# Side-chain preferences of a nanobody directed at a phage protein

The starting design is a nanobody (VHH) of 123 residues, modelled against a phage protein with its CDR loops and part of its framework in contact.

Target sequence: MAELKNTITSVESTVKVTSKIKESTNLEGTVDIEKDGMKQTVLTISCNLTQNTVANVQTYPTNPNNMQLFFDNQEAAEAEVEKFRKIAKEKGKGLNCFVF

Starting design: QVQLQESGGGLVQAGDSLRLSCAASGRTISDYWVGWFRQAPGKEREFVAASARSTDYADSVKGRFTISRNNAKNTVYLQMNSLKPEDTAVYYCVAVDASIGYYGGGGGSEPYWGQGTQVTVSS

Backbone model:
């Protein structure tokens, strides 16, 4: 049986050593449209989730030559981006990262 | 690029109400998704409210805080009712450019932050 008591007997500067861990997760995806047996990627999608901040889902067109293919199927293509956003939002909760 | 300036913070008592404003300049706020974050001393910045594709609130403020905007005044608001001591923090406005189309823009928007306004709720 032992008791531990703290006794301060001198005046010295206190030293504290600390560290921080900051997590991030990068999500990537694509939107593909198949027409007449040919598949084309019309967008790439990314979202970088970092702890304790905000993130946005970014999209990048892949090729100006498939612009009309995207706009002809715009509602469905954008719905795929929104599926990606929902996944990003769910993963962001674990990082205290709000996804717009 | 958008610049954001918060105002309306102050010292209030528990149970009081306070309305924060976030005035935008340089760009029209109607083109942006907007939100509020807060940071208490010694803590990480945390989500409070957002007005984007939907309106979202942190669980700790649901039913007490309301985000809104006045596009004609280029301003975002946070109405804070039934304030509690744990609401004490610096409150930040944040905006993300929502006008960048899926196909035409490329690059996506980084978030733009205001400088913050202090809210202190005494017991």
């Amino acid at each position: 049986m032992a008791e531990l008591k703290n006794t301060i007997t001198s005046v010295e500067s206190t030293v504290k050593v600390t560290s921080k861990i900051k997590e991030s997760t990068n999500l990537e995806g694509t939107v593909d449209i198949e027409k007449d047996g040919m598949k084309q990627t019309v967008l790439t999608i990314s979202c970088n989730l970092t702890q304790n901040t905000v993130a946005n889902v970014q999209t990048y067109p892949t090729n100006p030559n498939n612009m009309q293919l995207f706009f002809d199927n715009q509602e469905a293509a954008e719905a795929e981006v929104e599926k990606f956003r929902k996944i990003a939002k769910e993963k962001g909760k674990g990082l205290n990262c709000f996804v717009f | 690029q958008v610049q954001l300036q918060e105002s309306g913070g102050g010292l209030v008592q528990a149970g009081d109400s306070l309305r924060l404003s976030c005035a935008a300049s340089g760009r029209t706020i109607s083109d942006y998704w907007v939100g509020w974050f807060r940071q208490a001393p010694g803590k990480e910045r945390e989500f409070v409210a957002a007005s984007a594709r939907s309106t979202d609130y942190a669980d700790s403020v649901k039913g007490r805080f309301t985000i809104s905007r006045n596009n004609a005044k280029n301003t975002v608001y946070l109405q804070m009712n039934s304030l509690k001591p744990e609401d004490t923090a610096v409150y930040y406005c944040v905006a993300v450019d929502a006008s960048i189309g899926y196909y035409g823009g490329g690059g996506g928007s980084e978030p733009y932050w205001g400088q913050g306004t202090q809210v202190t709720v005494s017991s």

All structures and binding outcomes here are computed predictions, and none comes from an assay. Residues are numbered sequentially along each chain, without an antibody numbering scheme.

The binder's framework residues F37 and W113, with P111 of CDR3, lie against target V54. Binder F47, A50 and D56 meet target F98, while W33 and V96 cover target N56 and the C-terminal F100. From CDR2, R53 forms a salt bridge with target E82. The CDR3 tyrosines Y102 and Y103 reach a surface that includes target T59, F70, F71 and E78. Each trial mutates the best design so far, called the parent.

## Trial 1: A52G

A52G leaves predicted binding about as it is. This CDR2 position only grazes target F100, with or without its methyl group, which suggests that the methyl contributes little. A few contacts elsewhere lapse without evident cost, and the parent is retained.

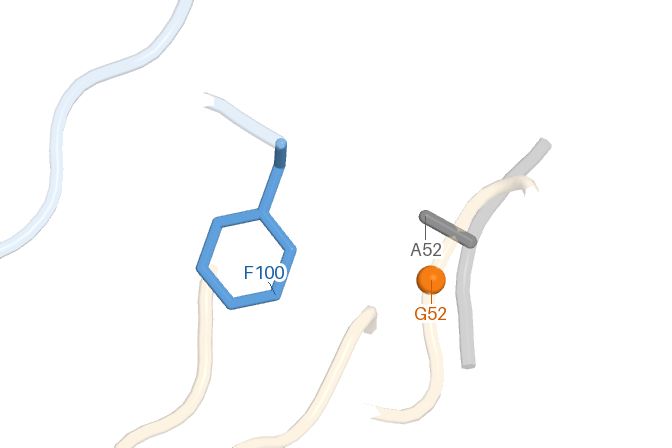
A52G beside target F100, with the old side chain in gray, the new in orange and target residues in blue. Each close-up shows one of several predicted models, with close polar atoms joined by dashes; the text counts only contacts that most of the models share.

## Trial 2: R53L + V94F + Y103F

Through R53L + V94F + Y103F, the binder's predicted affinity falls. The mutations remove the charge that pairs with target E82, enlarge a CDR3 residue near target V54 and F100, and strip the hydroxyl from the tyrosine lying against target F70 and F71. The variant cannot be placed reliably, so the cause is unresolved, and it is discarded.

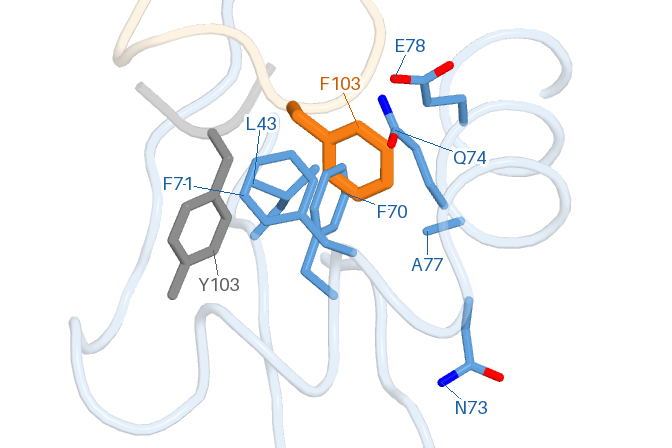
Y103F, laid onto the parent's pose, among target residues including F70, F71 and Q74.

## Trial 3: W33H + R53Q + V96E

For W33H + R53Q + V96E, modelled binding worsens. The smaller histidine in CDR1 keeps target F100 but loses N56, and glutamine gives up the salt bridge to target E82. Binder E96 gains a hydrogen bond to target N56, yet brings a charge against the ring of F100. Reduced packing and a partly buried carboxylate are both plausible costs. The parent stands.

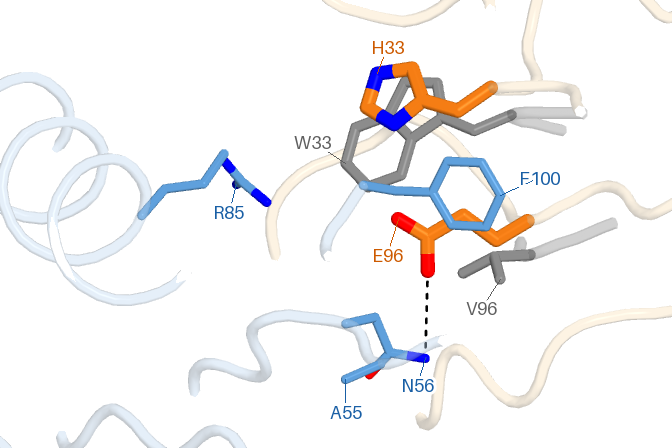
V96E and W33H near target A55, N56, R85 and F100.

## Trial 4: D56L

Following D56L, the complex is predicted to be far less stable. The CDR2 aspartate packs against target F98, where leucine might seem a natural partner, but the variant has no dependable pose. Target K89 is nearby, so this site may favor an acidic group over a purely hydrophobic one. The mutation is dropped.

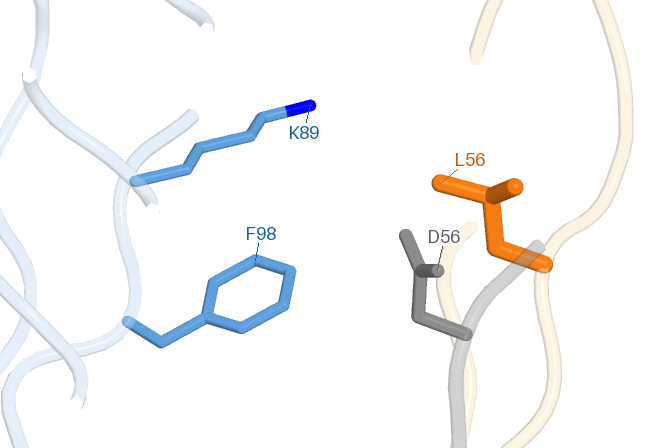
D56L with target K89 and F98.

## Trial 5: G101R + G107W + S109R

Carrying G101R + G107W + S109R, the binder forms a weaker predicted interaction than the parent. These small CDR3 residues skim the target between N56 and Y60. Neither R101 nor W107 finds a lasting partner, R109 only brushes the target, and binder Y102 loses its packing on target T59, E78 and V81. The added bulk may disturb the loop's shape, and none of it is kept.

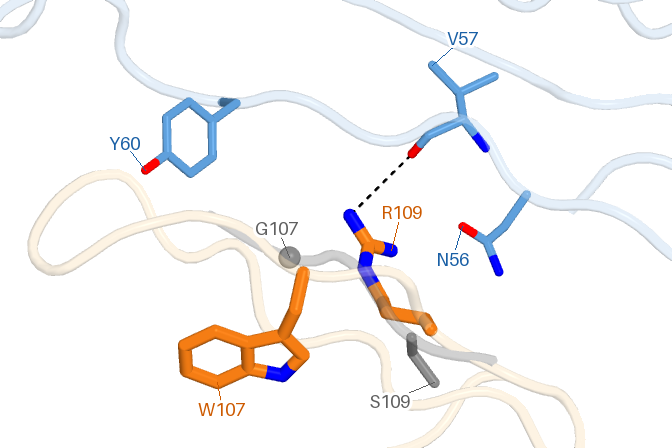
S109R and G107W near target N56, V57 and Y60.

## Trial 6: R53Y

R53Y has little effect on predicted binding. The CDR2 arginine pairs with target E82 but also lies against the like-charged R85, whereas tyrosine makes no persistent contact. Attraction and repulsion may roughly cancel, which would make the salt bridge dispensable. The parent keeps R53.

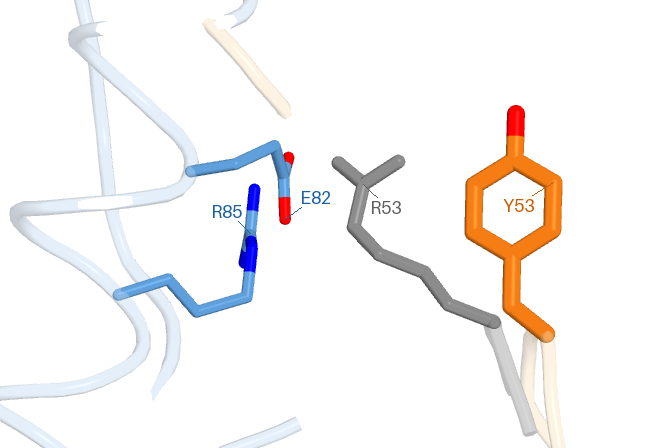
R53Y with target E82 and R85.

## Trial 7: D56E

With D56E, predicted affinity rises. Glutamate preserves the packing on target F98, and its extra methylene lets the carboxylate form a salt bridge with target K89. Together with the leucine result, this suggests that the CDR2 site suits a negative charge with enough reach. The variant becomes the parent.

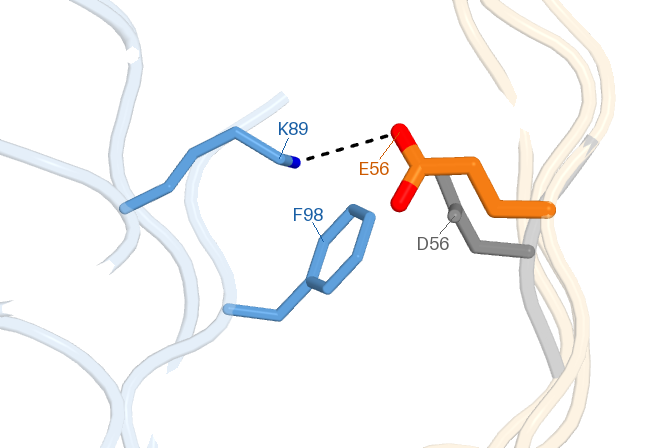
D56E with target K89 and F98.

## Trial 8: A50S + Y102Q + P111R

The next combination is A50S + Y102Q + P111R, and computed binding worsens. Serine retains the CDR2 contact with target F98, and arginine adds a hydrogen bond to the backbone of target V54. In the parent, however, Y102 packs against target L43, T59, F70 and E78, whereas glutamine merely grazes P61. Losing the ring is a likely cost, though it is not isolated. The set is rejected.

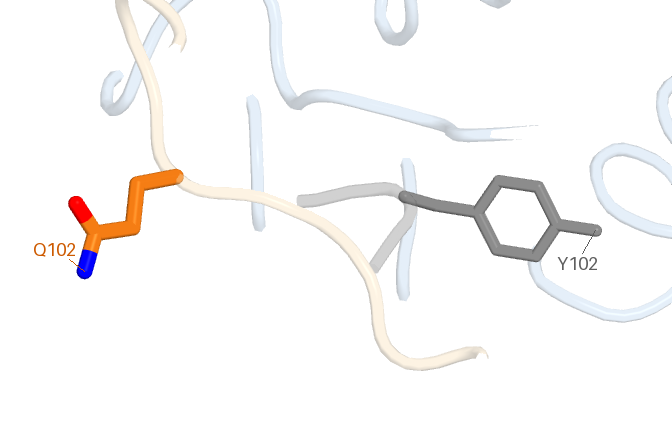
Y102Q, with the parent laid onto the variant's pose and no target residue near enough to draw.

## Trial 9: V34E + A52E + V96I

Following V34E + A52E + V96I, the modelled complex is less stable. Binder E52 gains a salt bridge with target K89 and packs on F100, I96 additionally reaches target A55, and E34 stays marginal to F100. The contacts do not explain the decline, although position 34 normally points into a nanobody's core, where charge is costly. The parent is unchanged.

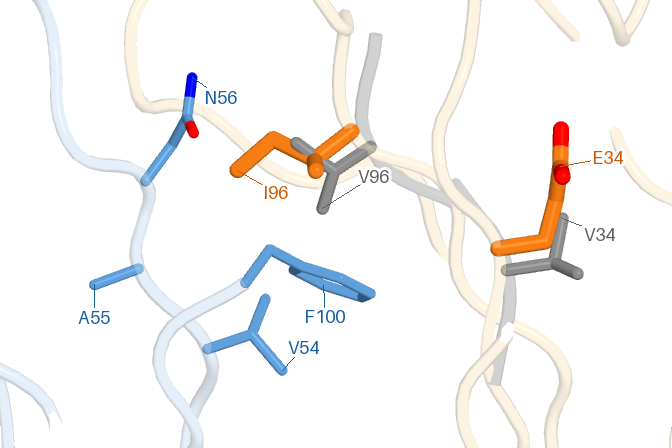
V96I and V34E near target V54, A55, N56 and F100.

## Trial 10: G108P

Carrying G108P, the binder is predicted to hold the target less well than the parent does. Only a faint contact with target N56 disappears. Proline may instead exclude a backbone conformation that this glycine-rich part of CDR3 needs, and the glycine stays.

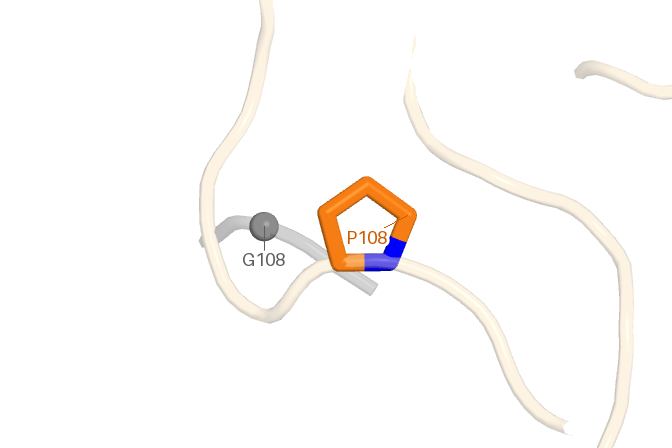
G108P, with no target residue near enough to draw.

## Trial 11: W33Y + I100P + Y102W

W33Y + I100P + Y102W strengthens predicted binding. Y33 preserves the CDR1 packing on target N56 and F100. In CDR3, P100 loses a faint contact with target T59, and W102 only skims target T59, P61 and M67. Elsewhere, binder A50 gains packing on target F100, and V94 on target V54. The binder may therefore seat better, perhaps with a stiffer loop, but no single mutation can be credited. All three pass into the new parent.

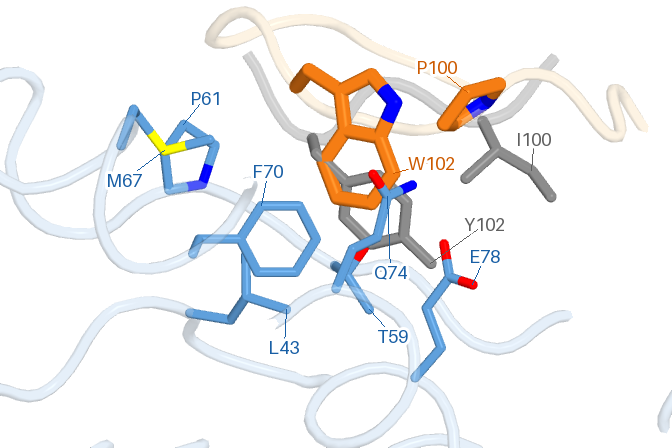
Y102W and I100P near target residues including L43, T59, P61, M67 and F70.

## Trial 12: G35D

Through G35D, predicted affinity falls sharply. The CDR1 glycine leaves room beside target F100, and aspartate fills it, pressing a charge against target F98 and F100. Binder Y33, A50 and W113 each lose a contact. Crowding and burial of an unpaired carboxylate probably both contribute, and the mutation is discarded.

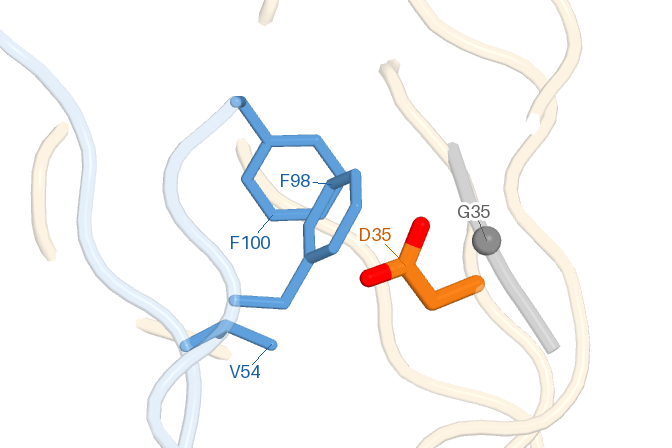
G35D with target V54, F98 and F100.

## Trial 13: V96R

In the case of V96R, modelled binding is far worse. Arginine keeps the CDR3 valine's contacts with target N56 and F100 and adds A55, but finds no acidic partner. Binder W102 gains target E78, while F37 loses target F98. A long, charged side chain seems poorly suited to this snug site, so valine remains.

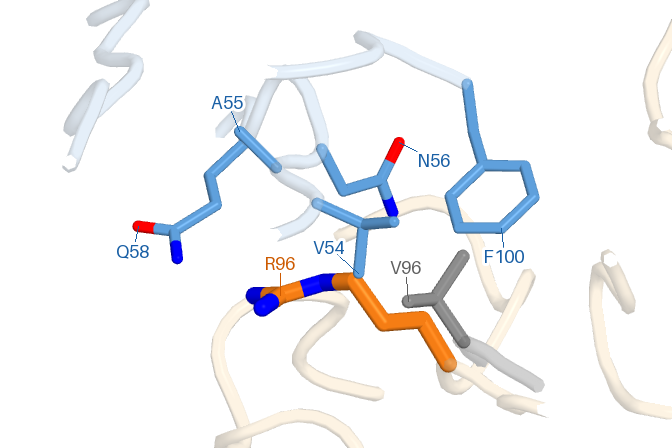
V96R among target V54, A55, N56, Q58 and F100.

## Trial 14: T55N + W102Y + G106R

Following T55N + W102Y + G106R, the complex is predicted to be more stable. Positions 55 in CDR2 and 106 in CDR3 have no sustained target contact before or after. The restored Y102 packs on target L43, T59 and F70 and hydrogen-bonds to E78. Binder G101 also gains a backbone-to-backbone hydrogen bond with target T59, and Y103 a hydrogen bond to target Q74. Tyrosine is the most direct explanation, although its partners may help indirectly. This variant becomes the parent.

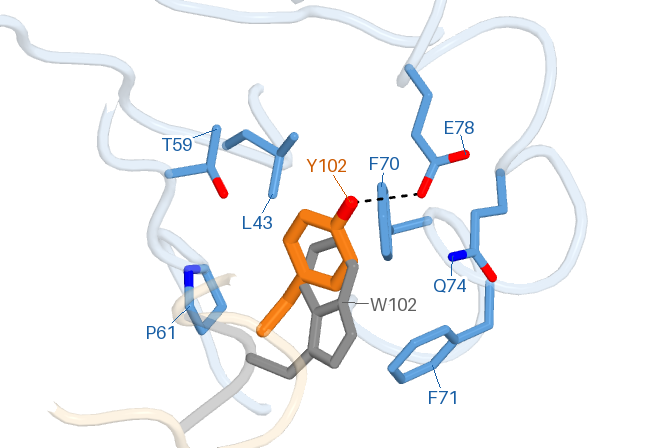
W102Y among target residues including L43, T59, F70, Q74 and E78.

## Trial 15: G101T

Carrying G101T, the binder roughly matches the parent in predicted affinity. Threonine still hydrogen-bonds to the backbone of target T59 and adds packing on Y60. This CDR3 position appears to tolerate a small polar side chain without profiting from it, and glycine is retained.

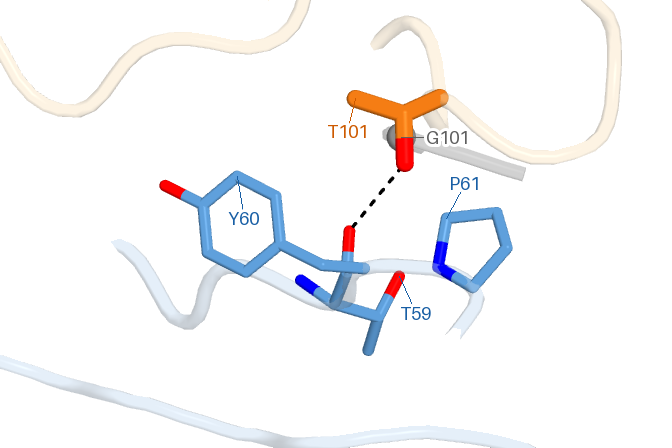
G101T with target T59, Y60 and P61.

## Trial 16: Y102S + G107H + G108W

Y102S + G107H + G108W weakens predicted binding. Serine loses the tyrosine's packing and its bond to target E78. The backbone bond from position 107 moves from target Q58 to Y60, and W108 packs on target N48 and Q58. Binder Y103 leaves target F71 and Q74 for N63 and P64. CDR3 appears to slide into a less favorable position, and the parent is kept.

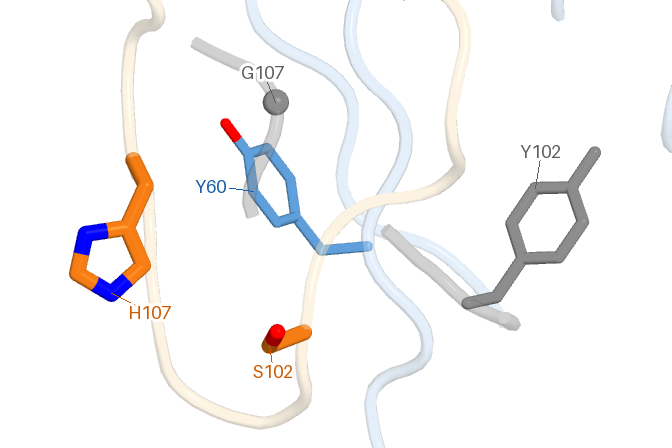
Y102S and G107H near target Y60, with the parent laid onto the variant's pose.

## Trial 17: E56Y + V96F + P111H

With E56Y + V96F + P111H, computed affinity falls. Y56 still packs on target F98 but forfeits the salt bridge to K89. Binder F96 spreads onto target V54 and A55, and H111 keeps the contact with V54. The lost ion pair and crowding at position 96 may outweigh the added contacts. None of the three is carried forward.

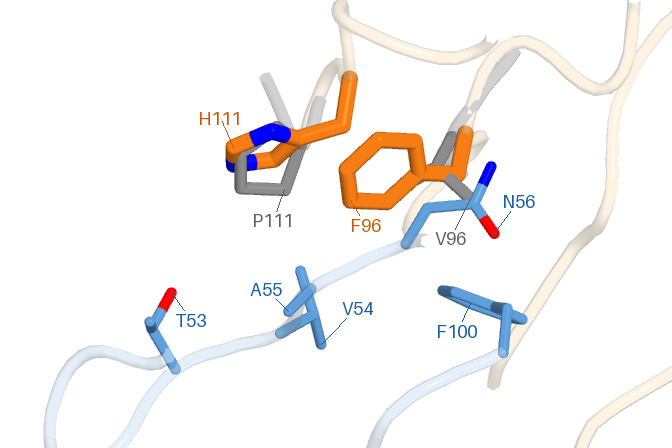
V96F and P111H near target T53, V54, A55, N56 and F100.

## Trial 18: D97L

For D97L, predicted binding worsens. Both residues hydrogen-bond to target N56 through their backbone, so the contacts offer no explanation. The aspartate side chain may help organize CDR3 itself, and it is retained.

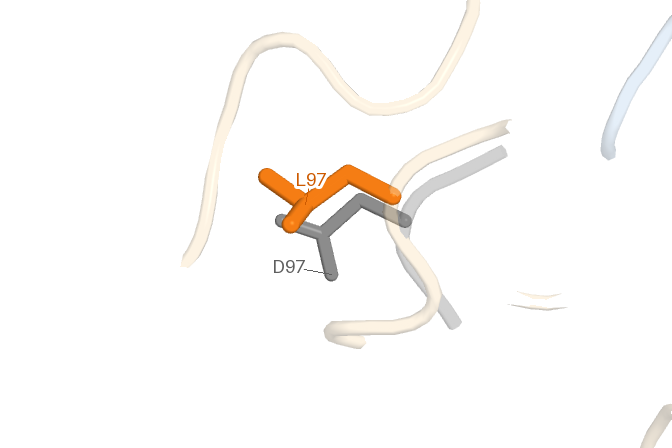
D97L, with no target residue near enough to draw.

## Trial 19: Y33H + Y103W + G107A

Following Y33H + Y103W + G107A, the modelled complex is less stable. Histidine again keeps target F100 but loses N56. W103 gives up target F71 and Q74, A107 loses the backbone bond to target Q58, and binder R53 parts from target E82. The breadth of these losses suggests a shifted pose that cannot be assigned to one mutation. The parent stands.

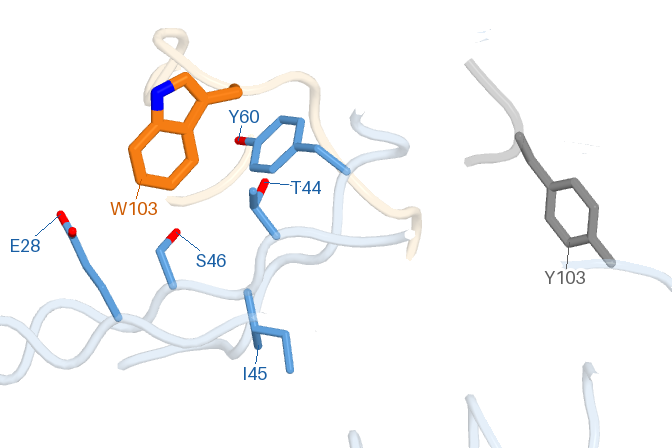
Y103W near target E28, T44, I45, S46 and Y60, with the parent laid onto the variant's pose.

## The best design and what the target favors

The best design comes from trial 14 and differs from the start by W33Y + T55N + D56E + I100P + G106R. It is predicted to bind far better than the starting design, and its interface is modelled with confidence.

Final design: QVQLQESGGGLVQAGDSLRLSCAASGRTISDYYVGWFRQAPGKEREFVAASARSNEYADSVKGRFTISRNNAKNTVYLQMNSLKPEDTAVYYCVAVDASPGYYGGRGGSEPYWGQGTQVTVSS

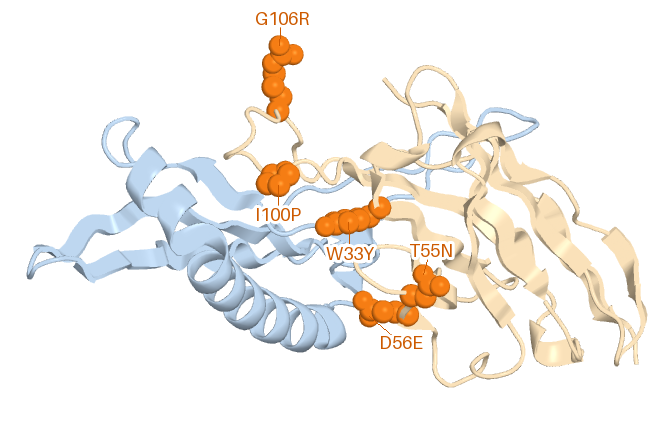
The whole final complex, with the target in pale blue, the binder in pale orange and side chains that differ from the start as orange spheres.

The predictions favor a close, uncharged fit around target V54, F98 and F100. Binder Y33, F37, F47, A50, V94, V96, P111 and W113 supply it, with glycine leaving room at position 35. Charge at 35 or 96 is strongly disfavored, and every replacement of V96 appears in a weaker predicted binder. At the edge of this patch, position 56 favors glutamate, which spans target F98 and K89. This is the only improvement isolated to one mutation, whereas the salt bridge from binder R53 appears optional.

In CDR3, the predictions favor tyrosines at 102 and 103, whose rings pack on target F70 and F71 and whose hydroxyls can pair with target E78 and Q74. Binder D97, G101 and G107 add backbone hydrogen bonds to target N56, T59 and Q58, respectively. They favor keeping aspartate at 97, a small residue at 101 and glycines at 107 and 108, while avoiding proline at 108 and bulk added only to gain contacts.